Editing a nanobody against a Marfavirus NifU-like protein

The starting design is a 125-residue nanobody that sits with its CDR2 loop along a strand of the target, the NIF system FeS cluster assembly NifU N-terminal domain-containing protein from Marfavirus. All structures and outcomes here come from comparing computed models, and none is measured. Residues are numbered sequentially along each chain, without an antibody numbering scheme.

Target: MKTVEIQRHIIAHVQVEVSNGYTQDLMIEVRGSTIFFRSRGKCTECNTMAAKAHAGKAINAAVALIPEMCDYERNEIGRLVLGLI

Starting nanobody: DVQLVESGGGLVQPGGSLRLSCAASGRTSSKYSNGWFRQAPGKEREFVVAIGRNFIFGDAVSLEGRFTISRDNAKNTVYLQINSLRPEDTAVYYCASVDPRTILRLRNEPGVEYWGQGTLVTVSS

Predicted complex (target, then binder):
Amino acid sequence: MKTVEIQRHIIAHVQVEVSNGYTQDLMIEVRGSTIFFRSRGKCTECNTMAAKAHAGKAINAAVALIPEMCDYERNEIGRLVLGLI
Amino acid sequence: DVQLVESGGGLVQPGGSLRLSCAASGRTSSKYSNGWFRQAPGKEREFVVAIGRNFIFGDAVSLEGRFTISRDNAKNTVYLQINSLRPEDTAVYYCASVDPRTILRLRNEPGVEYWGQGTLVTVSS
């Protein structure tokens, strides 16, 4: 099996549940050593090494865009980011 | 217990489009998690794109323009739309079904529970 640690450009599109049952779109883009989070025309970021050391760095960047994200979705974002990097 | 049947492959001209389908039947353990892989002649099978419960991911080349994954839950079918076809897209395309707990490891194939038979896409040069 081939696992390649390359500086690839990976994109994920996520529909995040918020408190009243609605969803909000979140785009996660891994580009080199930076993770970009985009939603509602805004962008935040964190470093891939920081996210690997503590998934909370990535979660905080996403929550800054979607503060109404529930705890379940926050944990899911952390797991997703760790799988992407 | 799960059967995955791909369809929609064929011979197309460069610049054309195809929609591949993956119909699932039987007892599926990964009802929200499917991915597409492809294998060009003489190359290893490679990951293209996946769809999970509430997310889609793939490399940016696939997701930025030419590949779109979607799902019709009523028909238990996942689709891969391929636009602006190029000769390098020539490959056998495989549908895969995965345990939802391991979908993010699809790039490493060990998480695939079931494979389809494959459908050939040939893009003439």
């Amino acid at each position: 099996m081939k696992t390649v640690e390359i500086q690839r450009h990976i994109i994920a599109h996520v529909q995040v549940e918020v408190s009243n049952g609605y969803t909000q779109d979140l785009m996660i883009e891994v580009r080199g050593s930076t993770i970009f989070f985009r939603s509602r025309g805004k962008c935040t970021e964190c470093n891939t090494m920081a996210a690997k050391a503590h998934a909370g760095k990535a979660i905080n960047a996403a929550v800054a865009l979607i503060p109404e994200m529930c705890d379940y979705e926050r944990n899911e974002i952390g797991r997703l980011v760790l799988g992407l990097i | 217990d799960v059967q995955l049947v791909e369809s929609g492959g064929g011979l197309v001209q460069p610049g054309g489009s195809l929609r591949l389908s993956c119909a699932a039947s039987g007892r599926t353990s990964s009802k929200y998690s499917n991915g597409w892989f492809r294998q060009a002649p003489g190359k290893e099978r490679e990951f293209v794109v996946a769809i999970g419960r509430n997310f889609i991911f793939g490399d940016a080349v696939s997701l930025e323009g030419r590949f779109t994954i979607s799902r019709d839950n009523a028909k238990n079918t996942v689709y891969l739309q391929i636009n602006s076809l190029r000769p390098e897209d020539t490959a056998v395309y495989y549908c895969a079904s995965v345990d939802p707990r391991t979908i993010l490891r699809l790039r490493n194939e060990p998480g695939v529970e079931y494979w389809g038979q494959g459908t050939l896409v040939t893009v003439s040069s």

The binder's N54, I56, G58 and A60 pair backbone to backbone with the target's Q15, H13, I11 and H9, like neighboring strands in a sheet. Between them, F55 and F57 reach toward a target helix bearing L80 and L84. Framework residues A60, L63 and E64 rest against the target's I11, while L104 and R107 contribute from CDR3. Each design below edits the binder and is compared with the incumbent, the best design so far.

The first edit, F55R, replaces a CDR2 ring that lies against the target's V14 and L80. With it, the complex is predicted to be less stable. The model finds no reliable placement for the binder, plausibly because a charged side chain suits this greasy patch poorly.

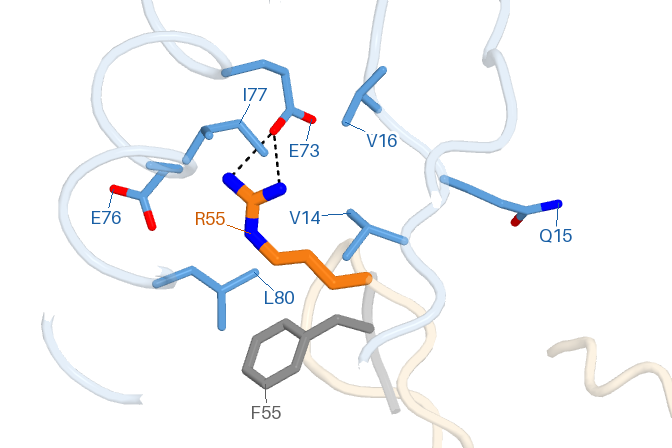
F55R near the target's V14, E76 and L80, with the old side chain gray, the new one orange and target residues blue. In every panel, a dashed line is a polar contact in that particular model; the discussion ignores those that don't recur across predictions.

G58S adds a side chain to the CDR2 glycine that hydrogen-bonds to the backbone of the target's I11. The edit loosens predicted binding, and the docking becomes uncertain. Glycine may allow a close approach or a backbone shape that serine does not.

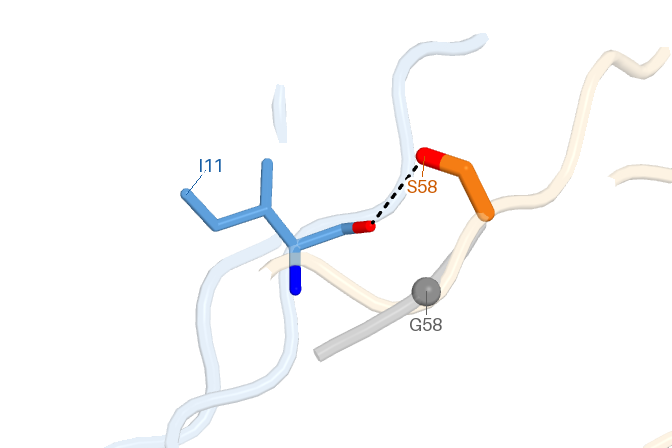
G58S beside the target's I11.

I56K changes the CDR2 residue paired with the backbone of the target's H13. Compared with the incumbent, it produces looser modelled binding, with no dependable pose. Lysine can make the same backbone bond, so the contacts do not explain the loss.

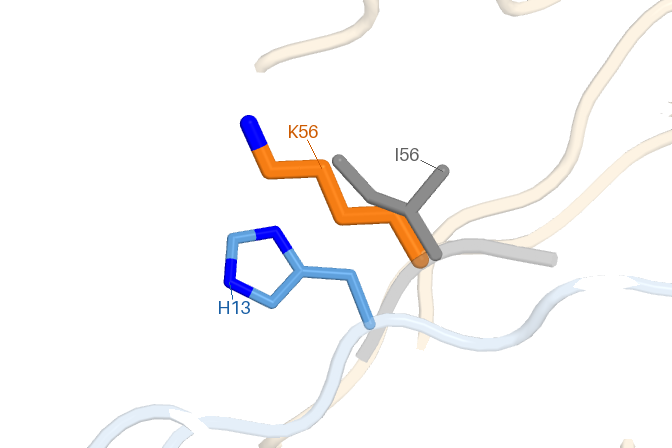
I56K beside the target's H13.

F55M puts a flexible, nonpolar chain in place of the ring against the target's V14 and L80. The model says this weakens the interface, and it cannot settle the binder in place. Hydrophobicity alone seems insufficient, so the ring's flat, rigid shape probably matters.

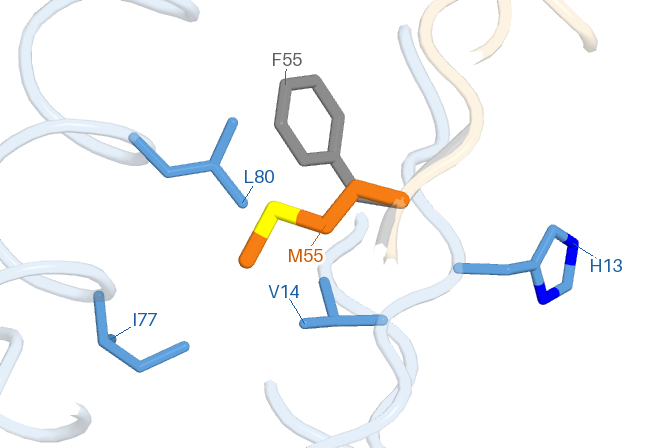
F55M laid onto the earlier pose, near the target's V14, I77 and L80.

L104S shrinks a CDR3 leucine that touches the target's L80 and G83. The resulting binder roughly matches the incumbent in predicted binding. Serine only grazes G83, which suggests that the leucine contributes little. The starting design remains the incumbent.

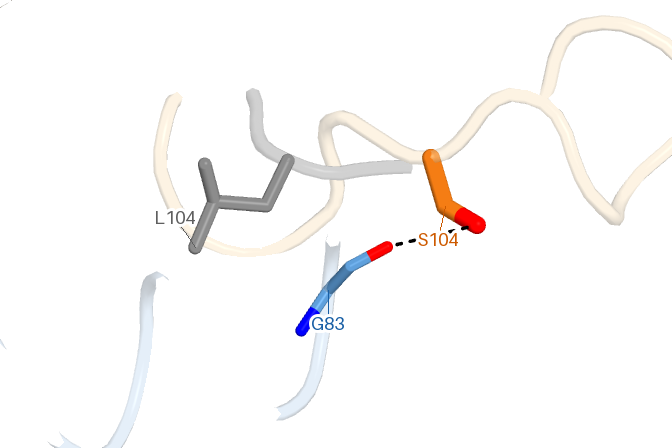
L104S near the target's G83, with the old binder laid onto the new pose.

L104Y gives that same leucine's place beside L80 and G83 to an aromatic ring. In terms of predicted binding, this is an improvement, and the design becomes the incumbent. Tyrosine lies against the target's R79 and G83. A glycine leaves an open spot on a helix, which a broad ring may cover well while also reaching the arginine.

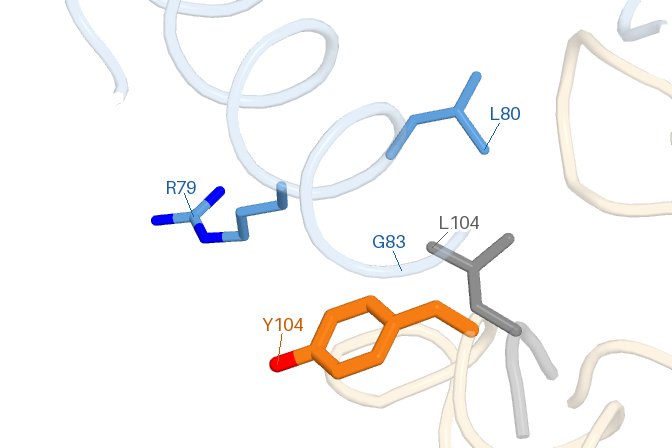
L104Y beside the target's R79, L80 and G83.

G58D brings an acid to the glycine paired with the target's I11. The complex is expected to be much less stable, and no convincing pose emerges. As with serine, a side chain may simply not fit, and a charge near I11 could add to the cost.

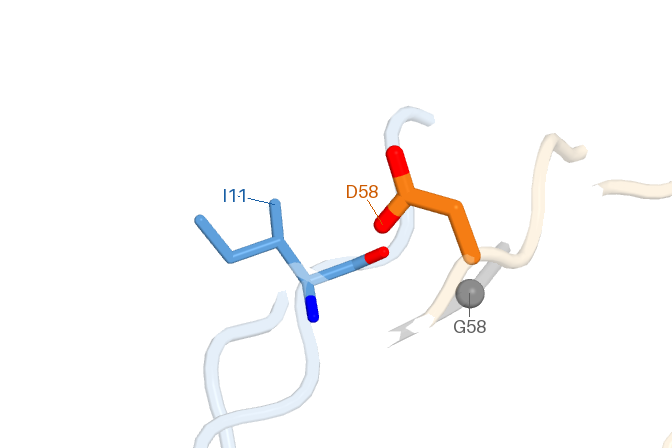
G58D beside the target's I11.

F55G removes the side chain that contacts the target's V14 and L80. Introduced into the incumbent, it greatly loosens predicted binding and leaves the binder's position unresolved. It probably empties the space between strand and helix while making the loop floppier.

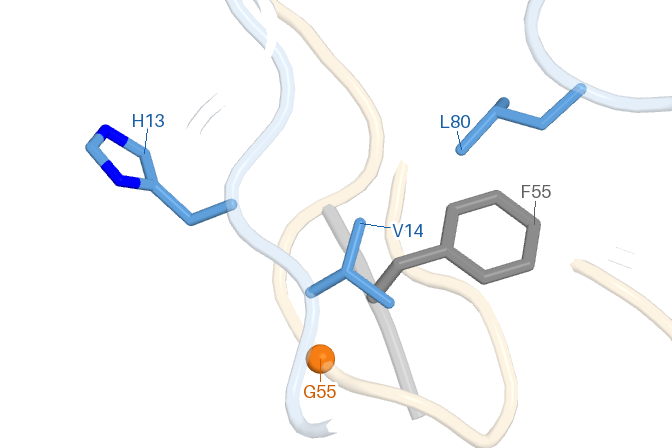
F55G laid onto the earlier pose, near the target's H13, V14 and L80.

F55S offers the same V14 and L80 patch a small hydroxyl group instead of the ring. It produces far looser modelled binding, again without a trustworthy pose. Every replacement tried here is consistent with a need for a large, flat, nonpolar side chain.

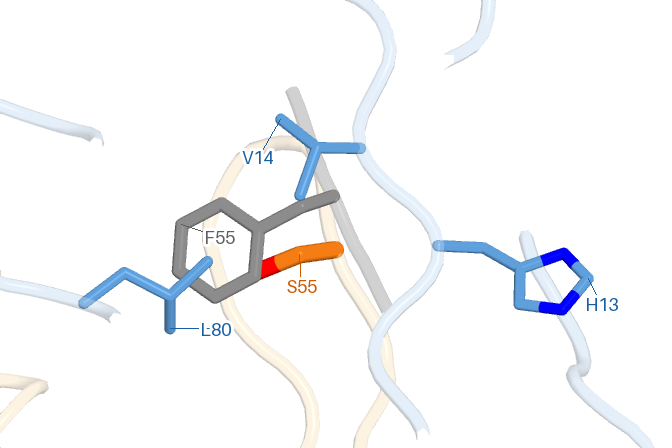
F55S near the target's H13, V14 and L80.

N54R/I56L changes two CDR2 residues. In the incumbent, N54 hydrogen-bonds to the target's Q15 backbone and to E73, while I56 both pairs with H13 and leans on it. The model says the combination severely weakens the interface, and gives no firm docking. Either edit could disturb the strand pairing, and this design cannot separate them.

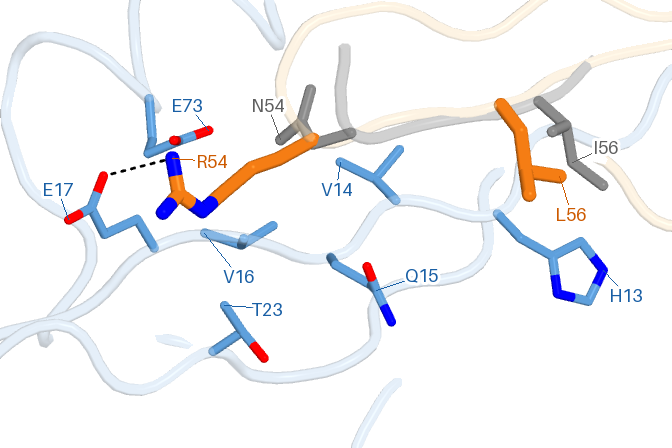
N54R/I56L near the target's H13, Q15 and E73.

F57I/D59Y also changes two CDR2 residues: F57 rests on the target's A12 and L84, and D59 only brushes H9 and I10. This binder is predicted to outbind the incumbent and takes its place, carrying L104Y along. I57 now contacts L80 and L84, while Y59 hydrogen-bonds to R8 and lies against R8 and I10. Elsewhere, I56 stops leaning on H13 and E64 leaves I11. A snugger fit at the helix and added coverage of the strand could both help, but neither edit can be credited alone.

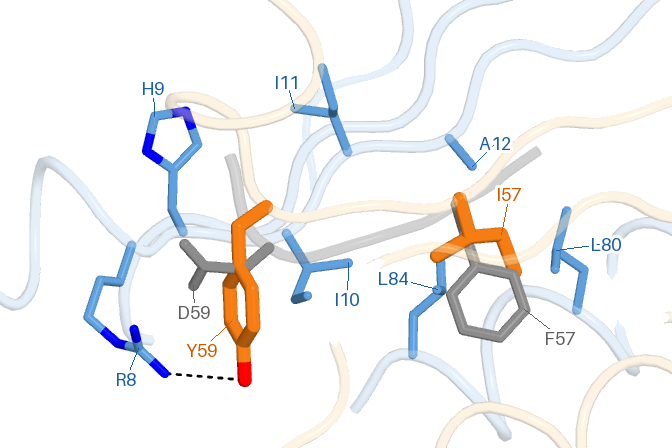
F57I/D59Y among the target's R8, I10, A12, L80 and L84.

I56H places an imidazole ring on the residue paired with the backbone of the target's H13. For predicted binding, it is a large step backward, with no well-defined pose. Isoleucine may help hold the loop in an extended shape, though the backbone contact alone cannot show this.

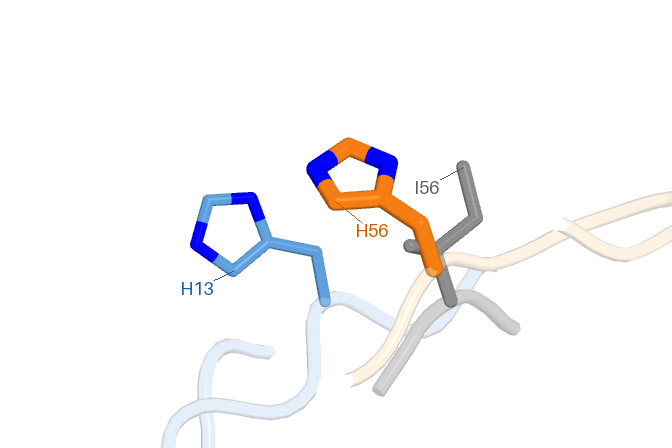
I56H beside the target's H13.

N54D turns the amide that bonds to the target's Q15 and E73 into an acid. The complex is predicted to be far less stable, and its arrangement is uncertain. Aspartate cannot donate a side-chain hydrogen bond and may be repelled by E73. Together with the design containing N54R, this hints that the site prefers a compact, neutral donor.

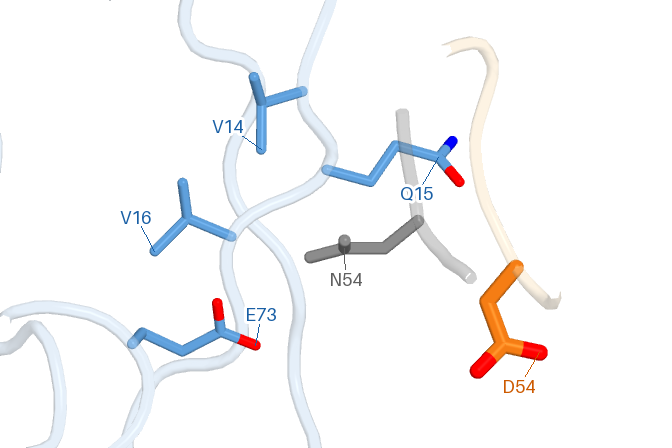
N54D laid onto the earlier pose, near the target's Q15 and E73.

I57Y puts a ring back where isoleucine touches the target's L80 and L84. The edit sharply loosens predicted binding, and the model cannot place the binder with confidence. Phenylalanine fitted here in earlier designs, so the likelier problem is a hydroxyl in a nonpolar site, although the binder has changed in the meantime.

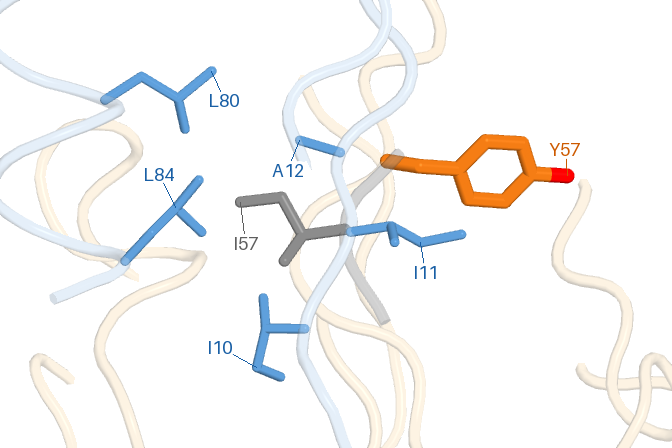
I57Y laid onto the earlier pose, near the target's A12, L80 and L84.

I56F tries a larger hydrophobic residue at the backbone pairing with the target's H13. It produces much looser computed binding than the incumbent, with no reliable pose. Being nonpolar is apparently not enough at this position.

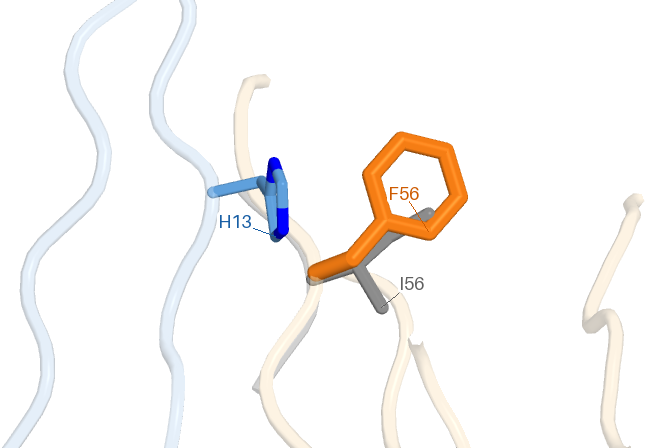
I56F beside the target's H13.

I56T/I103V combines another change opposite the target's H13 with the shortening of a CDR3 residue that has no steady target contact. The model says this greatly weakens the interface, leaving the docking in doubt. Threonine is branched like isoleucine, so branching alone may not suffice, but I103V could share the blame.

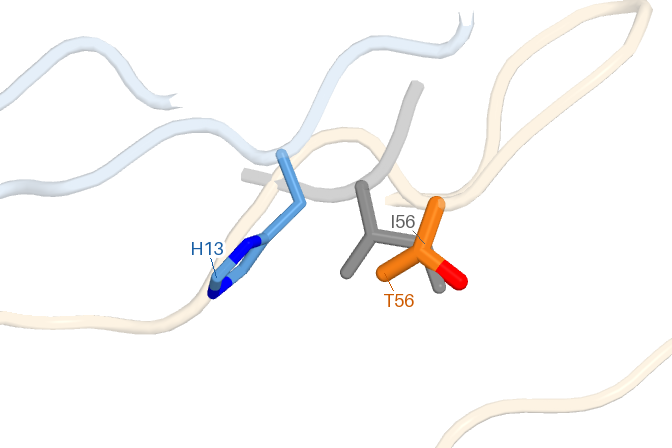
I56T laid onto the earlier pose, beside the target's H13.

R107D reverses the charge of a CDR3 residue that, in the incumbent, lies against the target's I10 and L84 and hydrogen-bonds to the backbone of G83 and L84. The edited binder is predicted to outbind the incumbent, so R107D is carried forward. D107 makes no persistent target contact. The binder's I57 gains contact with A12 and its L106 with I10, while R53 loses Y72 and Y59 no longer lies against R8. Removing the arginine may let its neighbors settle or ease repulsion from the target's R8, but the contacts give no clear answer.

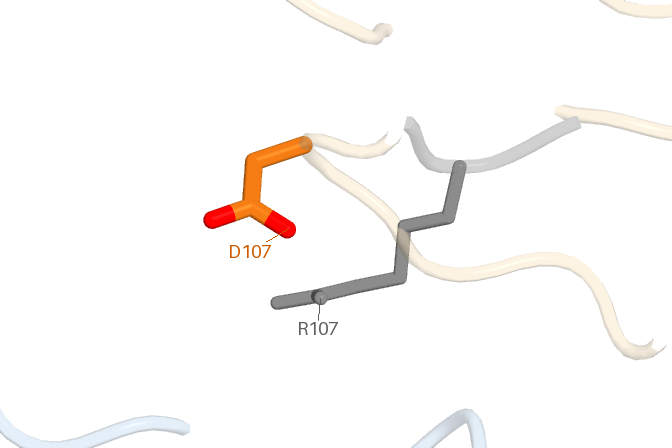
R107D with the old binder laid onto the new pose and no target residue close enough to draw.

P110D replaces a CDR3 proline that has no regular contact with the target. In predicted binding it is an improvement, and it joins the incumbent. The aspartate has no steady contact either, so any benefit is probably indirect, through loop shape or overall charge.

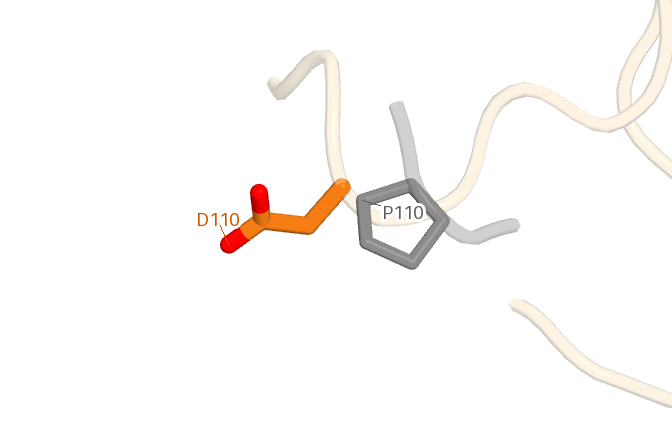
P110D, with no target residue close enough to draw.

The best design overall carries F57I/D59Y/L104Y/R107D/P110D. Its predicted binding is far better than that of the start, and its modelled interface is confident.

Final nanobody: DVQLVESGGGLVQPGGSLRLSCAASGRTSSKYSNGWFRQAPGKEREFVVAIGRNFIIGYAVSLEGRFTISRDNAKNTVYLQINSLRPEDTAVYYCASVDPRTIYRLDNEDGVEYWGQGTLVTVSS

The original strand pairing survives, with F55 against the target's V14 and L80, and I57 against A12 and L84. The binder's R53 touches Y72 and forms a salt bridge with E73, and D107 now forms one with R8. Y59 and Y104 are not among the main contacts of this model, so their earlier interactions deserve some caution.

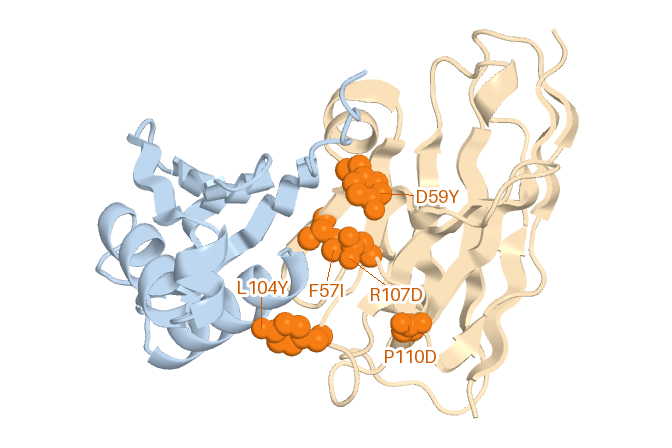
The whole final complex, with the target pale blue, the binder pale orange and the side chains that differ from the start as orange spheres.

Against this target, the predictions favor a binder that pairs with the strand from H9 to Q15 and fills the nonpolar space between that strand and the helix bearing L80 and L84. On the binder, that means asparagine at 54, phenylalanine at 55, isoleucine at 56 and glycine at 58, with A60, L63 and E64 around the target's I11. Position 57 suits a nonpolar side chain, with isoleucine favored in the company of Y59. The room for predicted gains lies mostly around this core: tyrosine at 104 near the helix, and aspartate at 107 and 110. The models argue against an acid at 54, replacing F55 or I56, tyrosine at 57, and adding a side chain at 58.